Side-chain swaps in a minibinder against a NUDIX hydrolase

The target was a NUDIX hydrolase from Thermosphaera aggregans, possibly one domain of it. The site spanned a helix and neighboring strands and loops, mixing hydrophobic and charged side chains.

Target sequence: MSLLIPSVGGILVEGKSVLLVKRKNPPCRGFWSIPGGRQKPGETAFQAIVREMLEETGVLVEPIGVFGVIELIPKESGKAHYVIVEFVLRRVSGSLRAGSDAEDARFFSMDQLPENTGLATREIVSELLKSGGGFLNNCCRYRVFEIEHLCEAD

Starting 65-residue helical binder: SSEYLRRELAKVENRLYVIEEVQENDDREGKRVLRRAFGEDLSVDDLREEFEEERERLIEEIANA

The predicted pose of the binder on its target:
Amino acid sequence: MSLLIPSVGGILVEGKSVLLVKRKNPPCRGFWSIPGGRQKPGETAFQAIVREMLEETGVLVEPIGVFGVIELIPKESGKAHYVIVEFVLRRVSGSLRAGSDAEDARFFSMDQLPENTGLATREIVSELLKSGGGFLNNCCRYRVFEIEHLCEAD
Amino acid sequence: SSEYLRRELAKVENRLYVIEEVQENDDREGKRVLRRAFGEDLSVDDLREEFEEERERLIEEIANA
Repeated sequence: MSLLIPSVGGILVEGKSVLLVKRKNPPCRGFWSIPGGRQKPGETAFQAIVREMLEETGVLVEPIGVFGVIELIPKESGKAHYVIVEFVLRRVSGSLRAGSDAEDARFFSMDQLPENTGLATREIVSELLKSGGGFLNNCCRYRVFEIEHLCEAD
Repeated sequence: SSEYLRRELAKVENRLYVIEEVQENDDREGKRVLRRAFGEDLSVDDLREEFEEERERLIEEIANA
């Protein structure tokens, strides 16, 4: 019996760089990914992404659009199934500080991502590069990934 | 556990750090976003007080753990 977990993620691009966090916890421990986390009961998706960004990265952001929805589906029964609303963000205030649930938070040039970047994150960043900044006007993408394949290097 | 409590404390401290910066700079956009995210019926002063109370509770729980 799988848990269905509503989640949020946030794409913060500044110049040619995107903000990623290095995960402390499964899935994909030790991999860089788009920041985000689980939505709490009673919390809107807007509230969740603002809270998660503060907690994980130390910056105050505002959602300015929806990039799309990502699903992470387990092949194995009894594992978590995530449904993630991915927001496009702008920074309002705050300086970058890694949070309690992330090993590190850094901006990476979108054309020079680390090898240990999750598959979903790599696909999102590839889309950002191709759009050349037009992603703000183009909602919405929909992608599905098998969790077991997210963190396969190569 | 003490690890759980320290993680929760760090989260509250990140909120307070940003609130202090927003207030010191008289950052109108920061104030608006904070209120929208944490409580539109509250002032930023009220939010700061709420988070300071949460920080104090967590500090006491850590001391008593």

A structure prediction model generated all structures and binding outcomes here; none was measured. Swaps were always in the binder, and each mutant was compared with the parent sequence, the best design up to then.

The first mutant combined aspartate 27 to phenylalanine, arginine 32 to histidine and leucine 34 to methionine. Loop residue Asp27 had grazed target Val92 and Ser93, while on helix 2, Arg32 formed a salt bridge with target Glu62 and Leu34 rested against target Leu60. The predicted effect was strongly negative. No reliable complex emerged, leaving the cause unresolved.

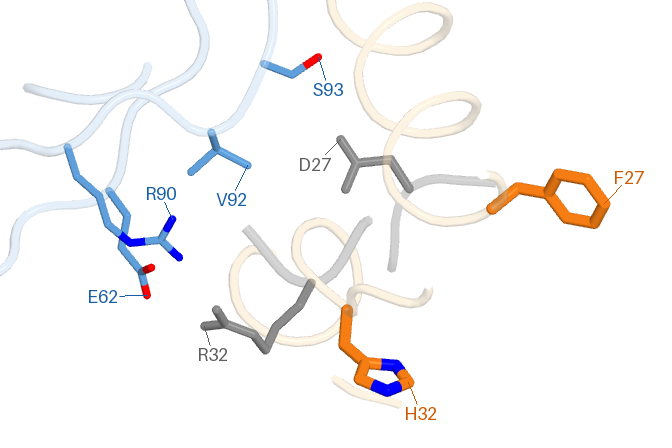
Arginine 32 to histidine and aspartate 27 to phenylalanine, overlaid on the parent pose (old side chains gray, new orange), with target Glu62, Arg90, Val92 and Ser93 in blue. Here and below, any dashes link polar atoms that lie close in one sampled model; the text follows the consensus of the predictions, so the two can differ.

Valine 33 to isoleucine enlarged a helix 2 residue nestled against target Leu60, Glu62 and Val92. The predicted effect was neutral. Ile33 reached target Val50 but left Val92, apparently an even trade.

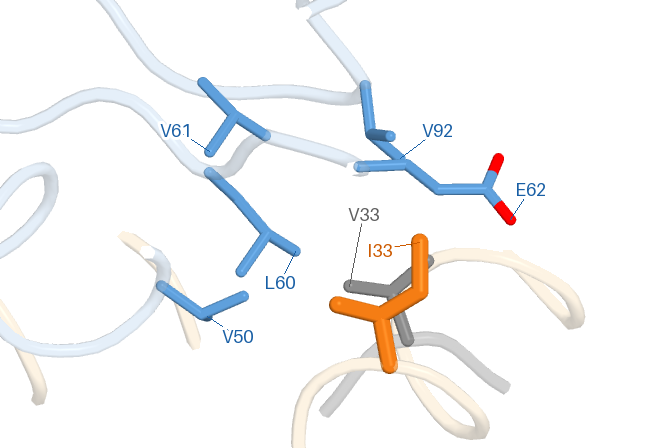
Valine 33 to isoleucine, with target Val50, Leu60, Glu62 and Val92.

On helix 1, tyrosine 17 to isoleucine replaced a ring lying against target Arg97. Predicted binding barely moved. Ile17 kept that contact, suggesting the ring was dispensable, though binder Asn14 lost its hydrogen bond to the target's Leu54 backbone.

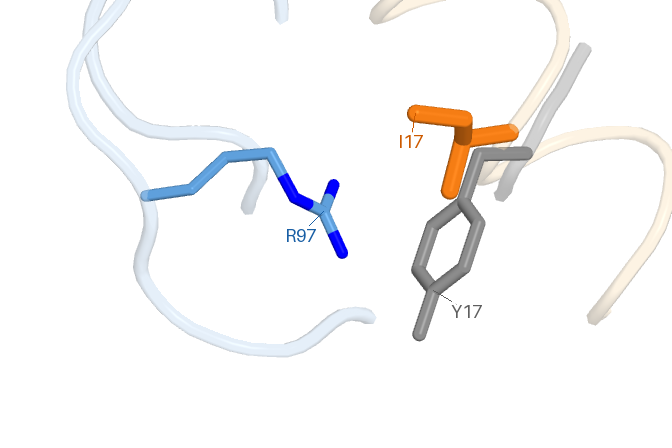
Tyrosine 17 to isoleucine, with target Arg97.

Valine 22 to proline came with arginine 32 to lysine. Val22, on helix 1, had brushed target Leu60 and Ser93, and Arg32 paired with target Glu62. The predicted effect was sharply negative, with no dependable placement. Proline may have disrupted the helix, but neither swap was tested alone.

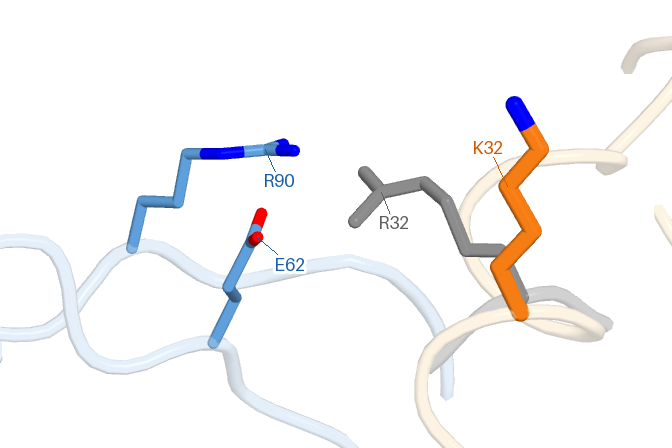
Arginine 32 to lysine, with target Glu62 and Arg90.

Glutamate 29 to leucine, leucine 34 to glutamine and arginine 36 to glutamate altered helix 2 residues that met target Arg90, Leu60 and Phe46, respectively. A large negative effect was predicted, and the binding position became uncertain. Removing the Arg90 salt bridge while making a hydrophobic contact polar could explain it.

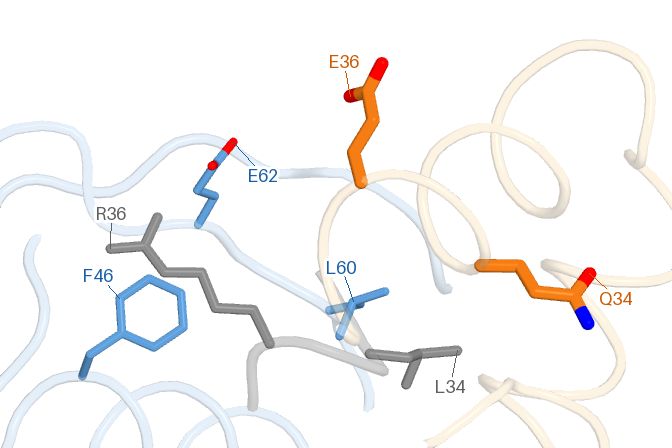
Arginine 36 to glutamate and leucine 34 to glutamine, overlaid on the parent pose, with target Phe46, Leu60 and Glu62.

Alanine 37 to tryptophan added bulk where helix 2 touched target Val50. The predicted effect was negative. Trp37 also reached target Phe46, Gln47 and Pro63, but binder Asn14, Val18 and Ile33's predecessor Val33 each lost a contact. The ring probably shifted the binder's seating.

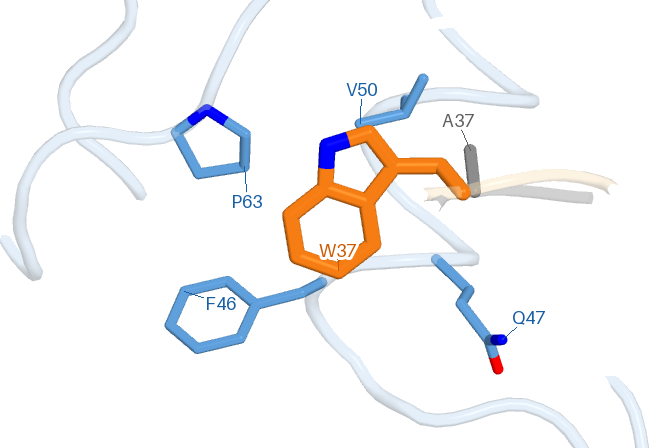
Alanine 37 to tryptophan, with target Phe46, Gln47, Val50 and Pro63.

Next, asparagine 14 to glutamine accompanied valine 33 to isoleucine. Asn14, on helix 1, had hydrogen-bonded to target Arg97 and the Leu54 backbone; Val33 lay against target Leu60, Glu62 and Val92. The predicted effect was positive, and this became the parent sequence. Gln14 kept those bonds, added the Arg97 backbone and pressed against target Leu54 and Glu55, while Ile33 added target Val50. Since Ile33 alone had been neutral, glutamine's longer reach was the likelier cause.

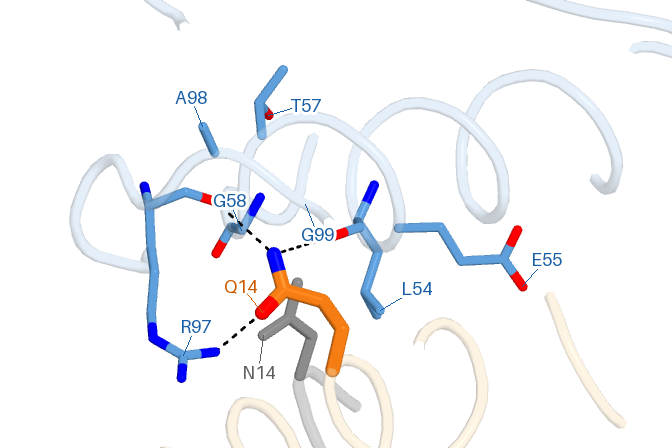
Asparagine 14 to glutamine, with target Leu54, Glu55 and Arg97.

Another mutant carried glutamine 14 to glutamate, aspartate 27 to phenylalanine and alanine 37 to isoleucine. Gln14 had hydrogen-bonded to target Leu54 and Arg97, Asp27 to target Ser93, and Ala37 touched target Val50. The predicted effect was heavily negative, with no trustworthy complex. Glutamate lacks glutamine's hydrogen-donating amide, one of several possible causes.

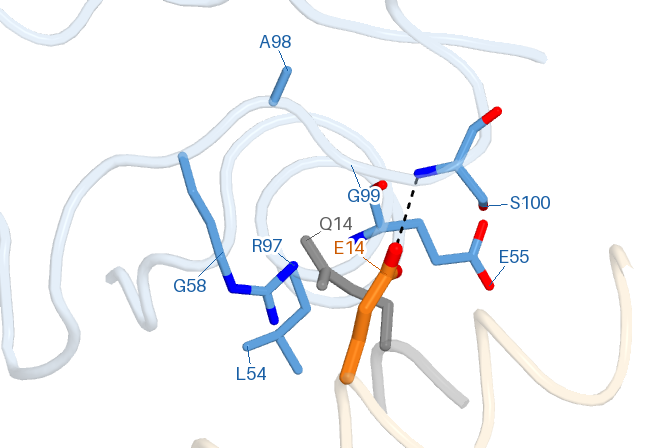
Glutamine 14 to glutamate, with target Leu54, Glu55 and Arg97.

Glutamine 14 to lysine joined isoleucine 33 to tyrosine and arginine 36 to tyrosine. Besides Gln14's hydrogen bonds, this involved Ile33's hydrophobic seat and Arg36's contacts with target Phe46 and Glu62. The prediction was strongly negative. Lys14 lost the bonds and put positive charge beside target Arg97, Tyr33 left target Val50 and Leu60, and Tyr36 traded the Glu62 salt bridge for target Gln47. Repulsion and poorer packing plausibly both contributed.

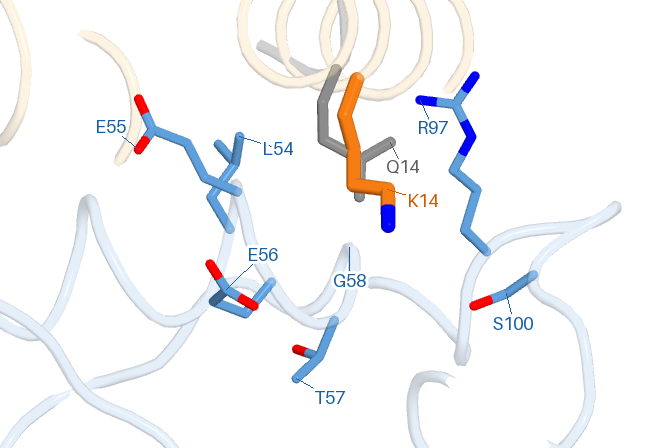
Glutamine 14 to lysine, with target Leu54, Glu55 and Arg97.

Valine 18 to glycine removed a helix 1 side chain touching target Leu54 and Gly58. The predicted effect was positive, giving a new parent sequence. Gly18 hardly met Leu54, but binder Phe38 regained contact with it, and binder Gln14 moved its backbone hydrogen bond from Leu54 to target Glu55. Although glycine usually destabilizes helices, the extra room may have let these neighbors settle better.

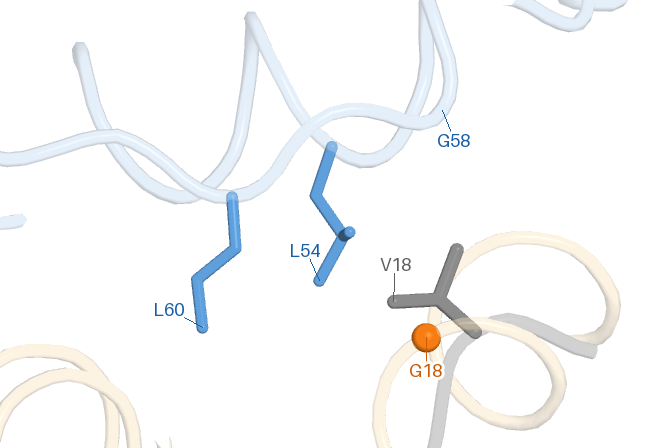
Valine 18 to glycine, with target Leu54, Gly58 and Leu60.

Tyrosine 17 to phenylalanine removed the hydroxyl from a ring now only skimming target Arg97. The predicted effect was negligible. Phe17 lay against Arg97, again suggesting a tolerant position.

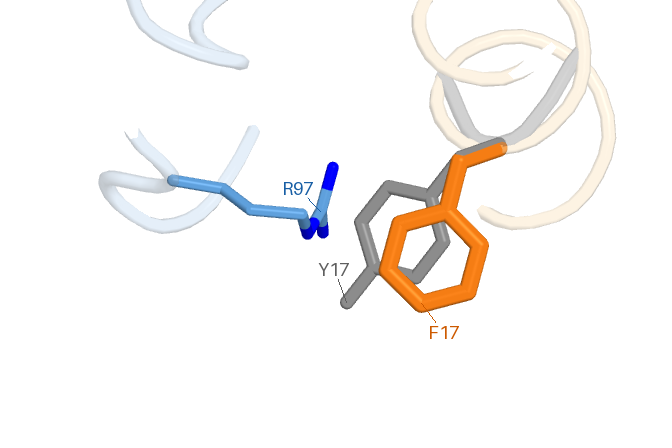
Tyrosine 17 to phenylalanine, with target Arg97.

Glutamate 13 to aspartate (helix 1), serine 43 to threonine (a loop) and glutamate 53 to alanine (helix 3) changed residues without persistent target contacts. The prediction was essentially unchanged, probably because their replacements also stayed clear.

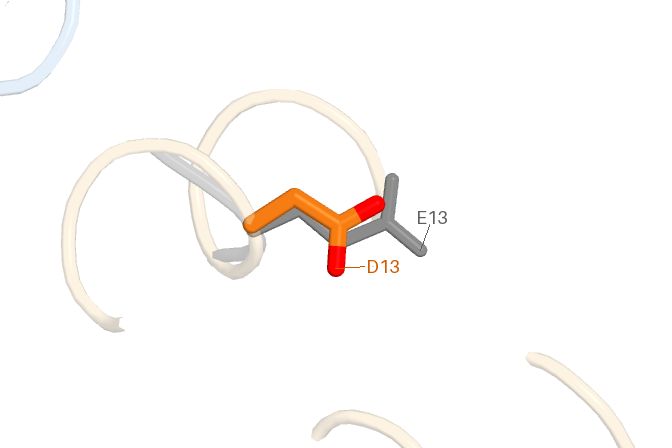
Glutamate 13 to aspartate, with no target residue near enough to draw.

Arginine 6 to lysine, tyrosine 17 to isoleucine and aspartate 27 to asparagine came together. Arg6, on helix 1, had no lasting contact, Tyr17 skimmed target Arg97, and Asp27 grazed target Val92 and Ser93. A positive effect was predicted, so all three entered the parent sequence. Asn27 hydrogen-bonded to the Val92 backbone, Ile17 leaned on Arg97, and Lys6 stayed clear. The new amide bond was a plausible contributor, though never isolated.

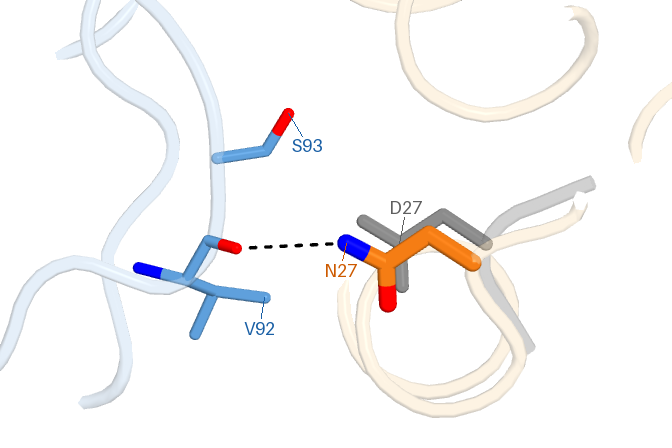
Aspartate 27 to asparagine, with target Val92 and Ser93.

Lysine 11 to leucine was combined with glutamine 14 to glutamate and glutamate 29 to glutamine. Lys11, on helix 1, and Glu29 had formed salt bridges with target Asp101 and Arg90, respectively, while Gln14 bonded to the target's Glu55 and Arg97 backbone. The predicted effect was severely negative. Those interactions vanished, and Glu14's new salt bridge to Arg97 and Gln29's hydrogen bond to target Glu62 apparently could not compensate.

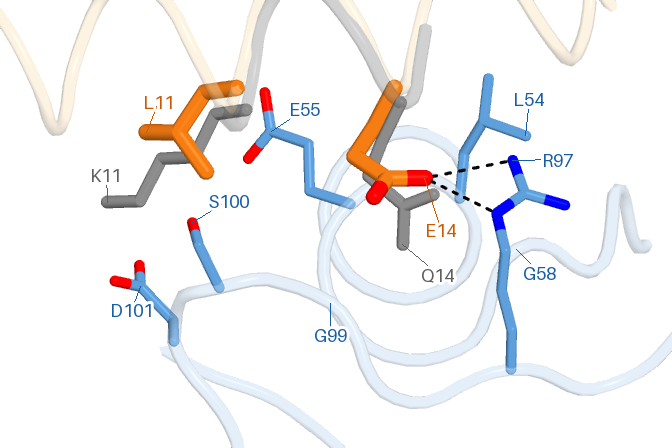
Glutamine 14 to glutamate and lysine 11 to leucine, with target Glu55, Arg97 and Asp101.

Alanine 10 to serine and glutamate 20 to alanine, on helix 1, accompanied leucine 42 to lysine in a loop. Only Ala10 had even brushed the target, at Ser100. The predicted effect was neutral. Ser10 stayed equally marginal and the others remained clear, which likely explained it.

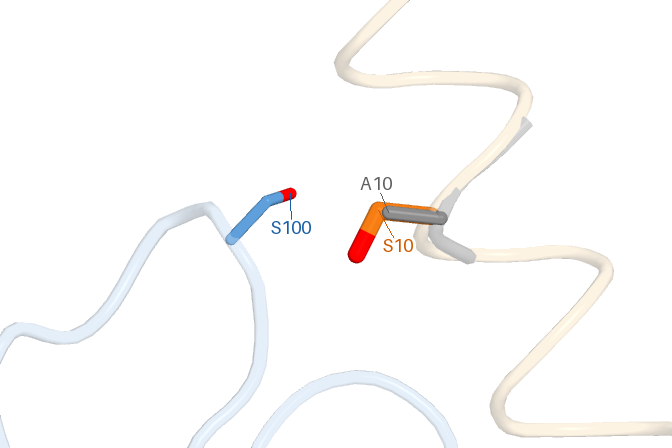
Alanine 10 to serine, with target Ser100.

Valine 22 to alanine, glutamate 29 to phenylalanine and phenylalanine 38 to lysine followed. Val22 had grazed target Leu60 and Ser93, Glu29 paired with target Arg90, and Phe38, on helix 2, covered target Arg51 and Leu54. The predicted effect was very negative, with no credible placement. Losing the acid and putting charge against Leu54 were both suspects.

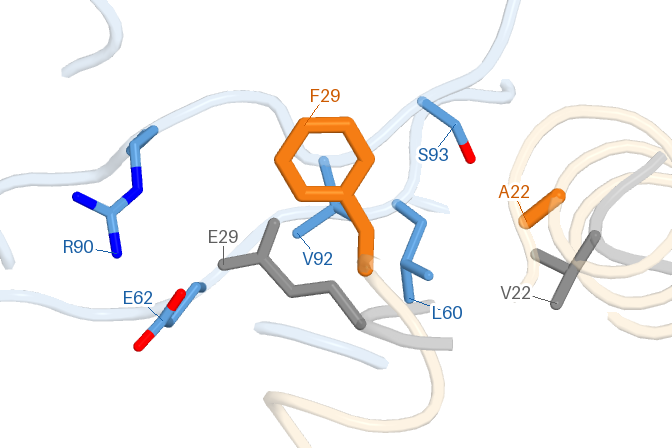
Glutamate 29 to phenylalanine and valine 22 to alanine, with target Leu60, Glu62, Arg90 and Ser93.

Asparagine 27 to serine, glutamate 29 to lysine and alanine 37 to isoleucine changed the partners of target Val92, Arg90 and Val50, respectively. The predicted effect was strongly negative. Ser27 lost contact, Ile37 spread to target Phe46 and Gln47, and Lys29 sat near the like-charged Arg90 and paired with target Glu62, which binder Arg32 released. Charge reversal and crowding may both have hurt.

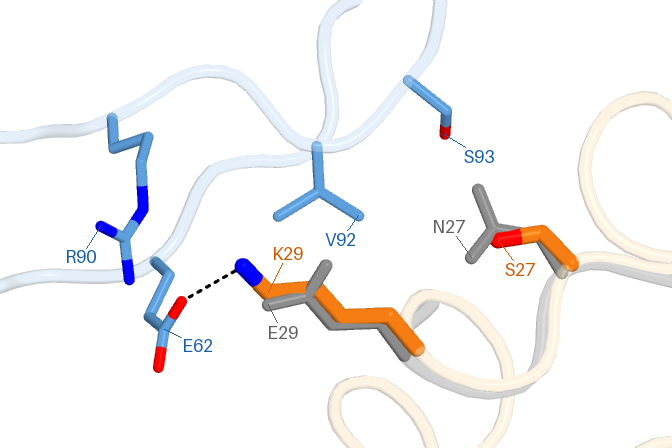
Glutamate 29 to lysine and asparagine 27 to serine, with target Glu62, Arg90 and Val92.

The best design carried Lys6, Gln14, Ile17, Gly18, Asn27 and Ile33. It was predicted to be far better than the start, with a confidently modelled interface.

Final sequence: SSEYLKRELAKVEQRLIGIEEVQENDNREGKRILRRAFGEDLSVDDLREEFEEERERLIEEIANA

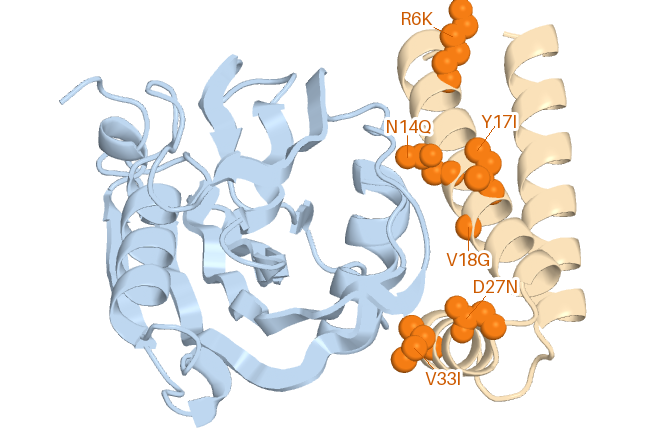
The final complex, with target pale blue, binder pale orange and changed side chains as orange spheres.

Overall, the predictions favored glutamine at binder position 14, hydrogen-bonding to target Arg97 and nearby backbone, with glycine over valine at 18 and a small residue at 37. Hydrophobic binder residues at 33, 34 and 38 covered target Val50, Leu60 and Leu54. Around them, binder Lys11, Arg15, Glu21, Glu29 and Arg32 paired with target Asp101, Glu55, Arg97, Arg90 and Glu62, respectively, and binder Asn27 reached the target's Val92 backbone. Position 17 accepted aromatic or branched side chains. The predictions disfavored bulk at 37, charge at 14 and losing the acid at 29, although only tryptophan at 37 was tested alone.